User: The target is a glyoxalase from Actinomycetes, possibly a single domain of it, and the binder is an antibody Fv.

Target sequence: MGLKLTEVCIDAADIHALASWWSTVLGWPAEDTEDGDVLLRTPEGQGPNWLFLAVPEGKAVKNRIHFDFTPDDQQAEVDRMLGLGARRVDVGQTEQDSWVVLADPEGNEFCILAAQG

Starting design: VH: DVQLQESGPSLVKPSQTLSLTCSVTGDSKKVELVSWIRKFPGNRLEYMGYVGYGGFTRYNPSLKSRISITRDTSKNQYYLDLNSVTTEDTATYYCANQQYDYWGQGTLVTVSA VL: DIVLTQSPATLSVTPGNSVSLSCRASQSVGSILHWYQQKSHESPRLLIKYASTLESGIPSRFRGRGRGTRFRLSINSVETEDFGMYFCQQSDGYNPTFGGGTKLEIK

Predicted complex (target, then binder):
Amino acid sequence: MGLKLTEVCIDAADIHALASWWSTVLGWPAEDTEDGDVLLRTPEGQGPNWLFLAVPEGKAVKNRIHFDFTPDDQQAEVDRMLGLGARRVDVGQTEQDSWVVLADPEGNEFCILAAQG
Amino acid sequence: DVQLQESGPSLVKPSQTLSLTCSVTGDSKKVELVSWIRKFPGNRLEYMGYVGYGGFTRYNPSLKSRISITRDTSKNQYYLDLNSVTTEDTATYYCANQQYDYWGQGTLVTVSA
Amino acid sequence: DIVLTQSPATLSVTPGNSVSLSCRASQSVGSILHWYQQKSHESPRLLIKYASTLESGIPSRFRGRGRGTRFRLSINSVETEDFGMYFCQQSDGYNPTFGGGTKLEIK
Repeated sequence: MGLKLTEVCIDAADIHALASWWSTVLGWPAEDTEDGDVLLRTPEGQGPNWLFLAVPEGKAVKNRIHFDFTPDDQQAEVDRMLGLGARRVDVGQTEQDSWVVLADPEGNEFCILAAQG
Repeated sequence: DVQLQESGPSLVKPSQTLSLTCSVTGDSKKVELVSWIRKFPGNRLEYMGYVGYGGFTRYNPSLKSRISITRDTSKNQYYLDLNSVTTEDTATYYCANQQYDYWGQGTLVTVSA
Repeated sequence: DIVLTQSPATLSVTPGNSVSLSCRASQSVGSILHWYQQKSHESPRLLIKYASTLESGIPSRFRGRGRGTRFRLSINSVETEDFGMYFCQQSDGYNPTFGGGTKLEIK
């Protein structure tokens, strides 16, 4: 009885490029599925796998669901992601907020929180 | 629009420190992280390191003992120091933004006696 | 470090013909592979990002493909302005590396 969160599904225009990007950021291996999707395998105990699904349309508006990540070193991880092609974006946060909002190569917003609370 | 430009000496003697400046003008918001890259005679490119938004640095391990990258945010300038140079450090030196879509024009530095 | 091997080292072509350049990675880089053009006395110019995405302002005769360890850059109907060096680059977020380059020259 009940529900388990089995997968996080991410629609993408270029599933191989986007899945590779997140695989590099997170260190999680990516693999093709028989259905032509790309699966990003989460390490055991780290939550559900991510499944990348091809769609023809791009992102038009700000996402209403996003990921928050706790980094070992916020500054280093933000710099690394900028070098990989993330962009810093403004979705209403201020300079006083402790988290950093980035967008992936397809414009999906996510947050890098302050390191270890 | 943003522009990056390298400046510094074109000739440095062996064992000295090579010091270069990357000046950023125009839309400096497009430059949050500056990387230094060099091109050797023979066209081989080598990533040297970067300085990021909070002053954090990361260096190519092959250069880690000799390299220092710093910044002055009030001047929008980024600095490369490479210590103890040899003739093998002769190269054209470039600075670039975080996504490598904006590069400086490059400055040739020759290391010779 | 991930080694990128580009071949051929030099490619001679008559303008109007099409060419394909190869880049091979020593281990999988997924799709995180970028292509640059560098003409004489100029800085590198980004052409293709993430293996296949054309950078804004780059002519559509350029096309990238590949993933994993094998990548190609194609130039359909080479123009005289296309002669120069071509480099591939990977980034693992820590220590980016470049290929040795392919020189595209007039036949």

Where does the antibody sit?

Reply: Mainly over two helical stretches of the target, H16 to T24 and Q75 to L84, and the following loop through R88. Structures and outcomes here are all computed rather than measured, with binding judged from predicted interfaces. Antibody residues are marked heavy or light, and numbering is sequential along each chain.

User: What does heavy Q99H do?

Reply: Heavy Q99, in CDR-H3, lies against target G85 and hydrogen-bonds to the backbone of G85 and A86. The mutant ranks higher and becomes the template, the best design so far, on which new mutations are made. Histidine keeps the A86 bond and moves the other to target L82, which may suit this helix end better, although heavy Y53 loses its bond to target D79.

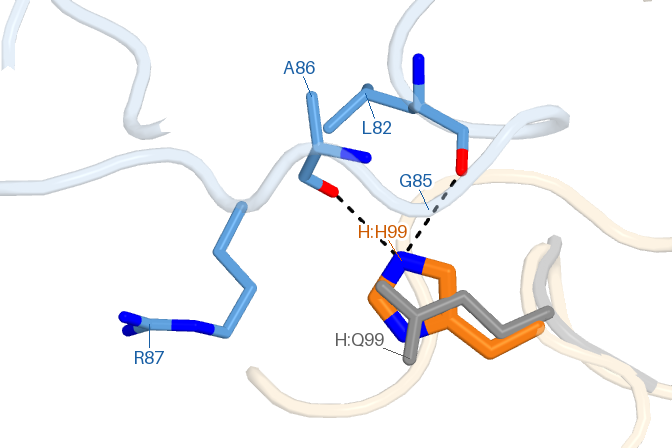
Heavy Q99H, with the old side chain gray, the new one orange, and target L82, G85, A86 and R87 blue. Throughout, dashed lines are the polar contacts of just the one model drawn; a bond that most other predictions lack is treated as absent in the text.

User: And heavy F56T?

Reply: Heavy F56, in CDR-H2, rests against target A76. Threonine is predicted to be beneficial and joins the template. It touches target Q75 and A76 and hydrogen-bonds to D79 through both backbone and side chain. The backbones of heavy Y53 and G54 also gain bonds to D79, so a small hydroxyl side chain probably helps the loop close around that carboxylate.

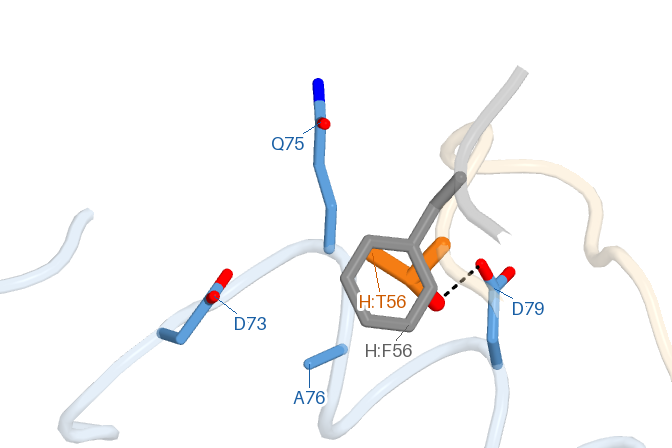
Heavy F56T beside target D73, Q75, A76 and D79.

User: How does light I32V fare?

Reply: Light I32, in CDR-L1, contacts target S20 and W21. The variant ranks far lower than the template. Valine, one carbon shorter, reaches only S20, and light Y50 loses target P105. Nonpolar coverage of the tryptophan seems to matter.

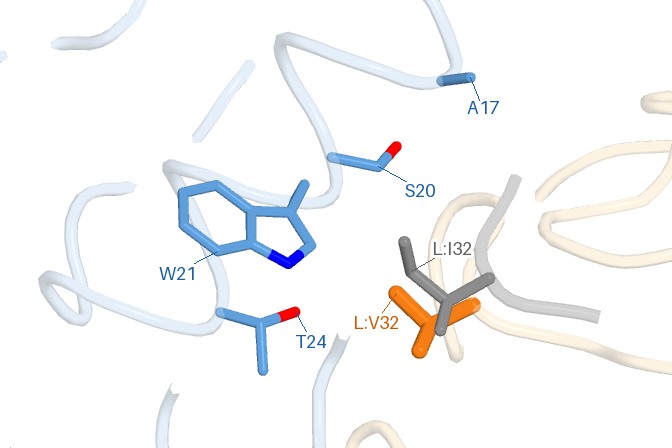
Light I32V with target A17, S20, W21 and T24.

User: What about heavy E32Y?

Reply: Heavy E32, in CDR-H1, forms a salt bridge with target R88. By the model, the mutant is far less likely to bind. It has no reliable placement, so there are no contacts to inspect, but losing the negative charge is a plausible cause.

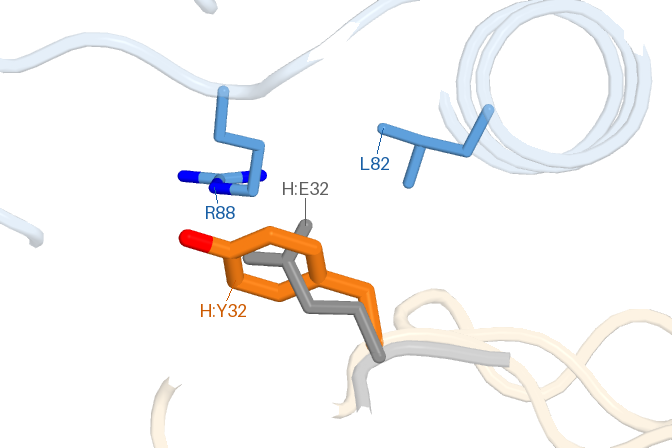
Heavy E32Y near target L82 and R88.

User: What happens with heavy G54L?

Reply: The backbone of heavy G54 hydrogen-bonds to target D79. Leucine is predicted to be strongly deleterious, and the complex becomes uncertain. This turn may need a backbone shape that glycine adopts most easily.

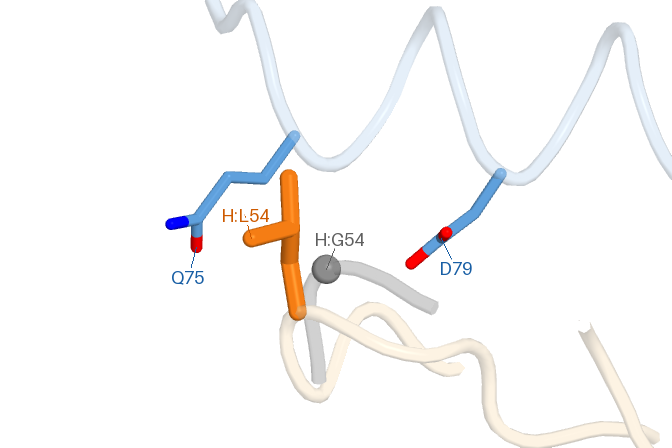
Heavy G54L laid onto the template's pose, with target Q75 and D79.

User: And the pair heavy G52F/Y53W?

Reply: Heavy G52 only grazes target D79, while heavy Y53 bonds to D79 through its backbone and both touches and hydrogen-bonds to target R88. The pair ranks far lower, with no dependable pose. Larger rings may crowd the loop, but neither mutation can be blamed alone.

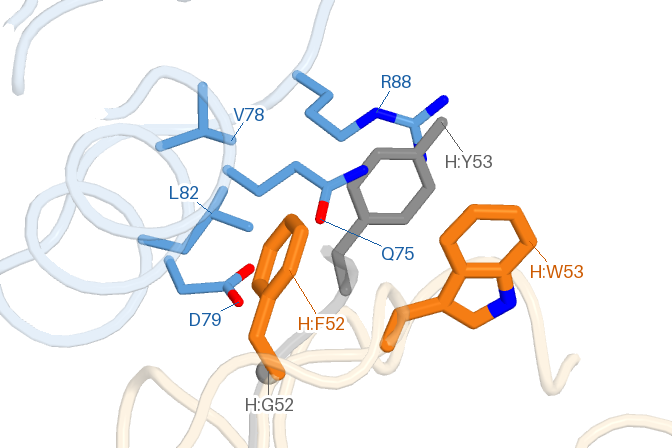
Heavy G52F/Y53W overlaid on the template's pose, with target Q75, V78, D79, L82 and R88.

User: What does light G30D change?

Reply: Light G30 makes marginal contact with target S20. Aspartate makes the design less likely to bind, by the model. It sits more fully against S20, so the contacts don't explain the drop.

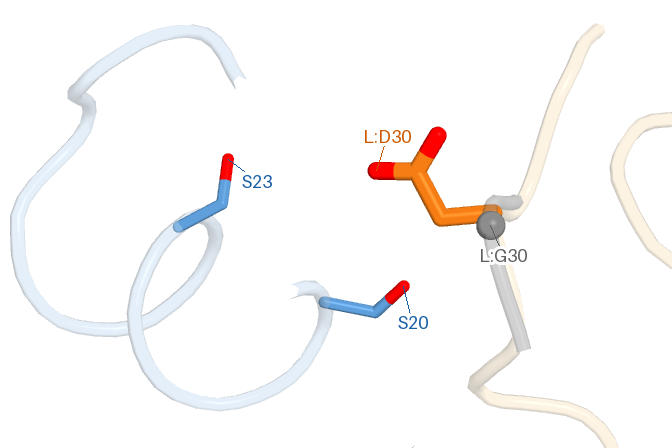
Light G30D beside target S20 and S23.

User: How about heavy G52R/G54S?

Reply: Both glycines face target D79, heavy G52 brushing it and heavy G54 bonding through its backbone. Together the mutations are predicted to be strongly deleterious. The antibody cannot be placed with confidence, perhaps because one or both side chains distort the loop around D79.

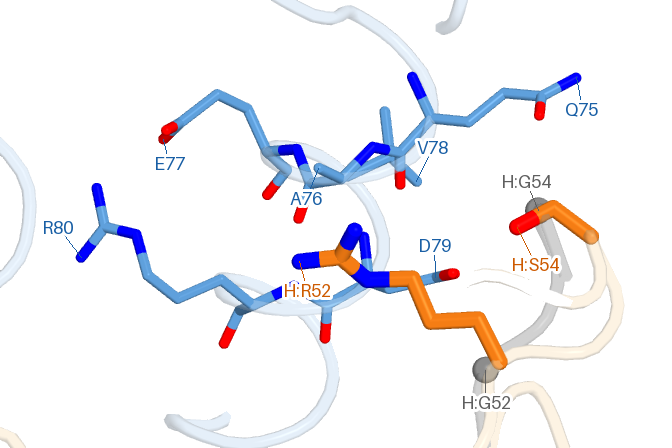
Heavy G52R/G54S laid onto the template's pose, with target Q75 through R80.

User: What comes of light Y50V?

Reply: Light Y50, in CDR-L2, lies against target A17, W21 and P105 and hydrogen-bonds to the backbone of L84. This round's design ranks lower. Valine keeps only A17, presumably because bridging the two helices takes the ring's reach and its hydroxyl.

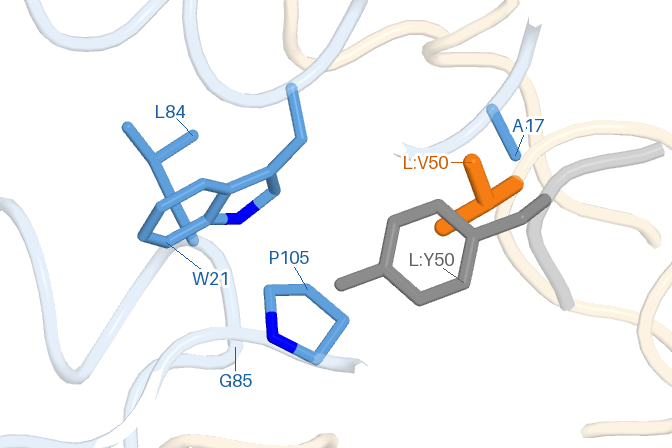
Light Y50V among target A17, W21, L84, G85 and P105.

User: And heavy L33A?

Reply: Heavy L33, in CDR-H1, leans on target D79. With alanine, the model finds binding far less likely. No trustworthy pose emerges, but a methyl group may be too small to fill the space against the helix.

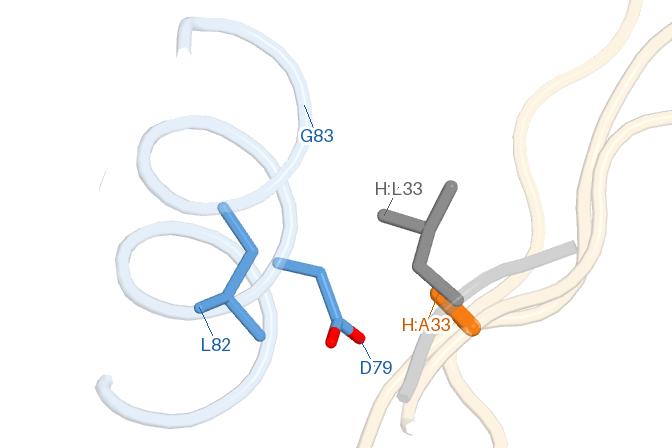
Heavy L33A with target D79, L82 and G83.

User: What about light S31H/G93Y?

Reply: Light S31 touches target A17 and bonds to S20 through its backbone, while light G93, in CDR-L3, skims target T24, R80 and L84. The double mutant ranks far lower. Histidine keeps serine's contacts and adds target H16, which light R67 no longer lies against, and tyrosine finds no stable partner. Either competition for H16 or poorly accommodated bulk could be responsible.

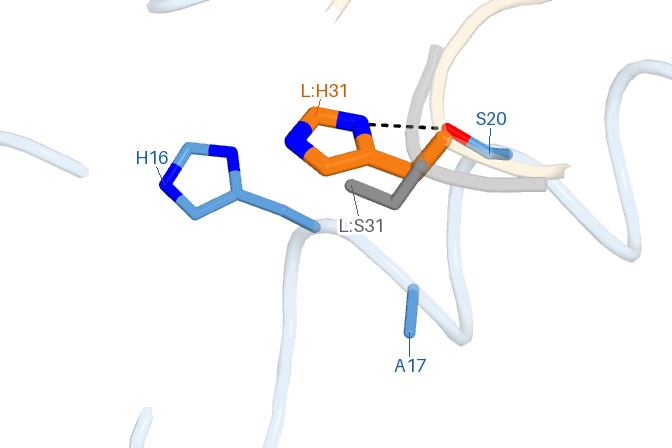
Light S31H with target H16, A17 and S20.

User: How does heavy G54D do?

Reply: Heavy G54 still supplies its backbone bond to target D79. Aspartate is predicted to be deleterious. It touches target Q75, but heavy T56 loses Q75 and heavy Y53 lets go of target R88. As with leucine, adding a side chain may unsettle the loop.

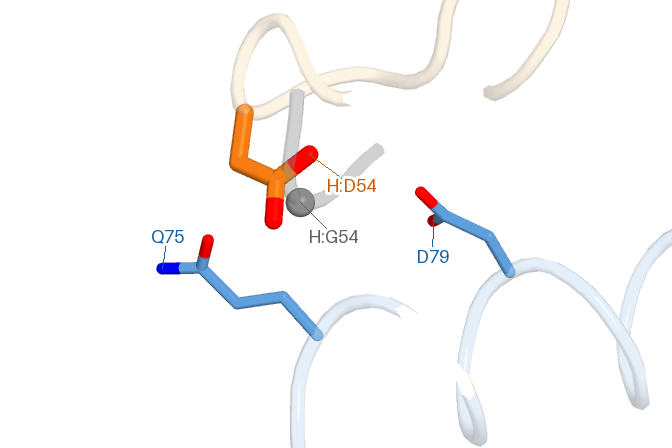
Heavy G54D beside target Q75 and D79.

User: And heavy Y53D/T56K?

Reply: Both old residues hydrogen-bond to target D79, with heavy Y53 also holding target R88 and heavy T56 touching target Q75 and A76. The result ranks lower than the template. Aspartate forms a salt bridge with R88 and lysine one with target D73, but heavy positions 53, 54 and 56 all lose their bonds to D79. The new charge pairs apparently cannot replace that network.

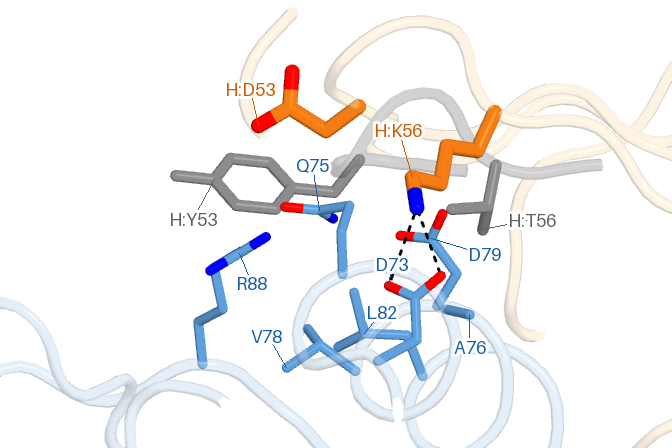
Heavy Y53D/T56K with target residues including D73, Q75, D79 and R88.

User: What does heavy E32D/H99I do?

Reply: Heavy E32 pairs with target R88. Heavy H99 bonds to the backbone of target L82 and A86 and touches G85 and R87. This design is far more likely to bind, by the model, and becomes the template.

Heavy D32 keeps the salt bridge and adds target L82, while heavy I99 trades the hydrogen bonds for contact with target L84. Heavy L33 gains target L82 and G83, and heavy G54 a bond to Q75, though heavy Y53 loses its hydrogen bond to R88. A shorter acid and a nonpolar side chain may seat the helix more snugly, but their contributions cannot be separated.

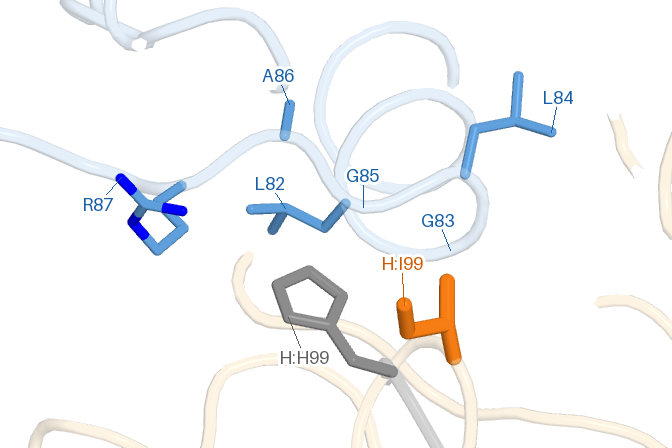
Heavy H99I with target L82 through R87.

User: What about heavy G54Y/light G30W?

Reply: Heavy G54 now bonds through its backbone to target Q75 and D79, and light G30 scarcely meets target S20. The combination ranks below the new template. Tyrosine contacts target Q75, V78 and D79, keeping only the D79 bond, and tryptophan reaches target A30. Heavy L33 loses D79 and heavy T56 loses Q75, so the added bulk may displace useful contacts, though either mutation could cause the drop.

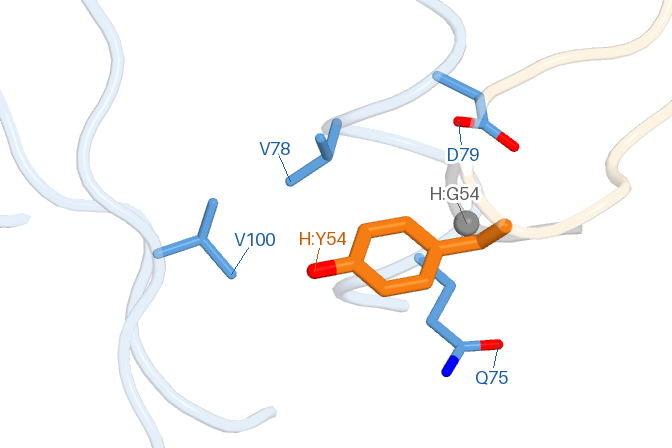
Heavy G54Y with target Q75, V78, D79 and V100.

User: And heavy L33M?

Reply: Heavy L33 sits against target D79, L82 and G83. Methionine is predicted to be deleterious. It touches the same residues, while light-chain contacts shift and light D92 loses its hydrogen bond to target T24. Given the alanine result too, leucine's size and branched shape may fit best.

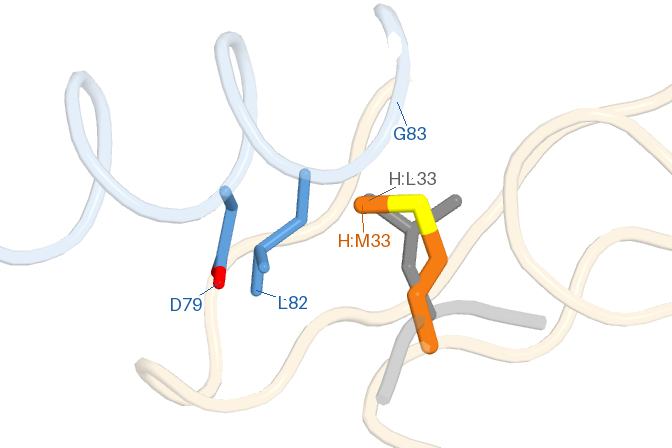
Heavy L33M beside target D79, L82 and G83.

User: Which design is best overall?

Reply: The one carrying heavy E32D/F56T/Q99I, with the light chain unchanged. It ranks far higher than the start, and its interface is confidently predicted.

Final design: VH: DVQLQESGPSLVKPSQTLSLTCSVTGDSKKVDLVSWIRKFPGNRLEYMGYVGYGGTTRYNPSLKSRISITRDTSKNQYYLDLNSVTTEDTATYYCANQIYDYWGQGTLVTVSA VL: DIVLTQSPATLSVTPGNSVSLSCRASQSVGSILHWYQQKSHESPRLLIKYASTLESGIPSRFRGRGRGTRFRLSINSVETEDFGMYFCQQSDGYNPTFGGGTKLEIK

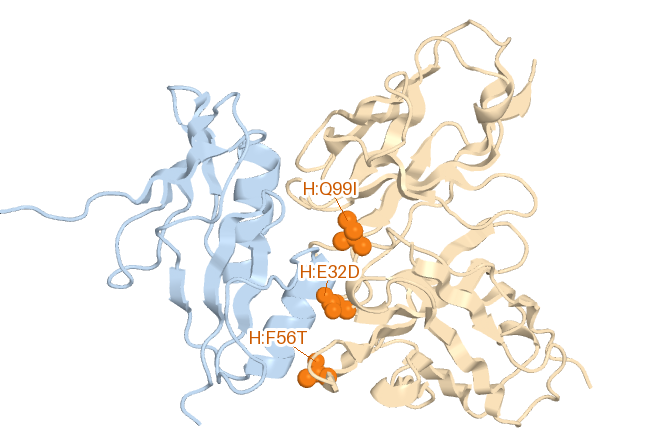
The whole final complex, with the target pale blue, the antibody pale orange and side chains that differ from the start as orange spheres.

User: So what does this target want from a binder?

Reply: The predictions favor a CDR-H2 that surrounds target D79 with backbone hydrogen bonds from heavy 53 to 56, with glycine at heavy 54 and threonine at heavy 56. They also favor an acid at heavy 32 facing target R88, leucine at heavy 33 against the helix, and isoleucine at heavy 99 on target L84, although heavy D32 and I99 are supported only as a pair.

On the other helix, light I32 and Y50 cover target W21, and shrinking either to valine ranks lower. By the model, the other things to avoid are replacing the interface glycines, resizing heavy L33, removing the charge opposite target R88, and trading the bonds to target D79 for peripheral salt bridges.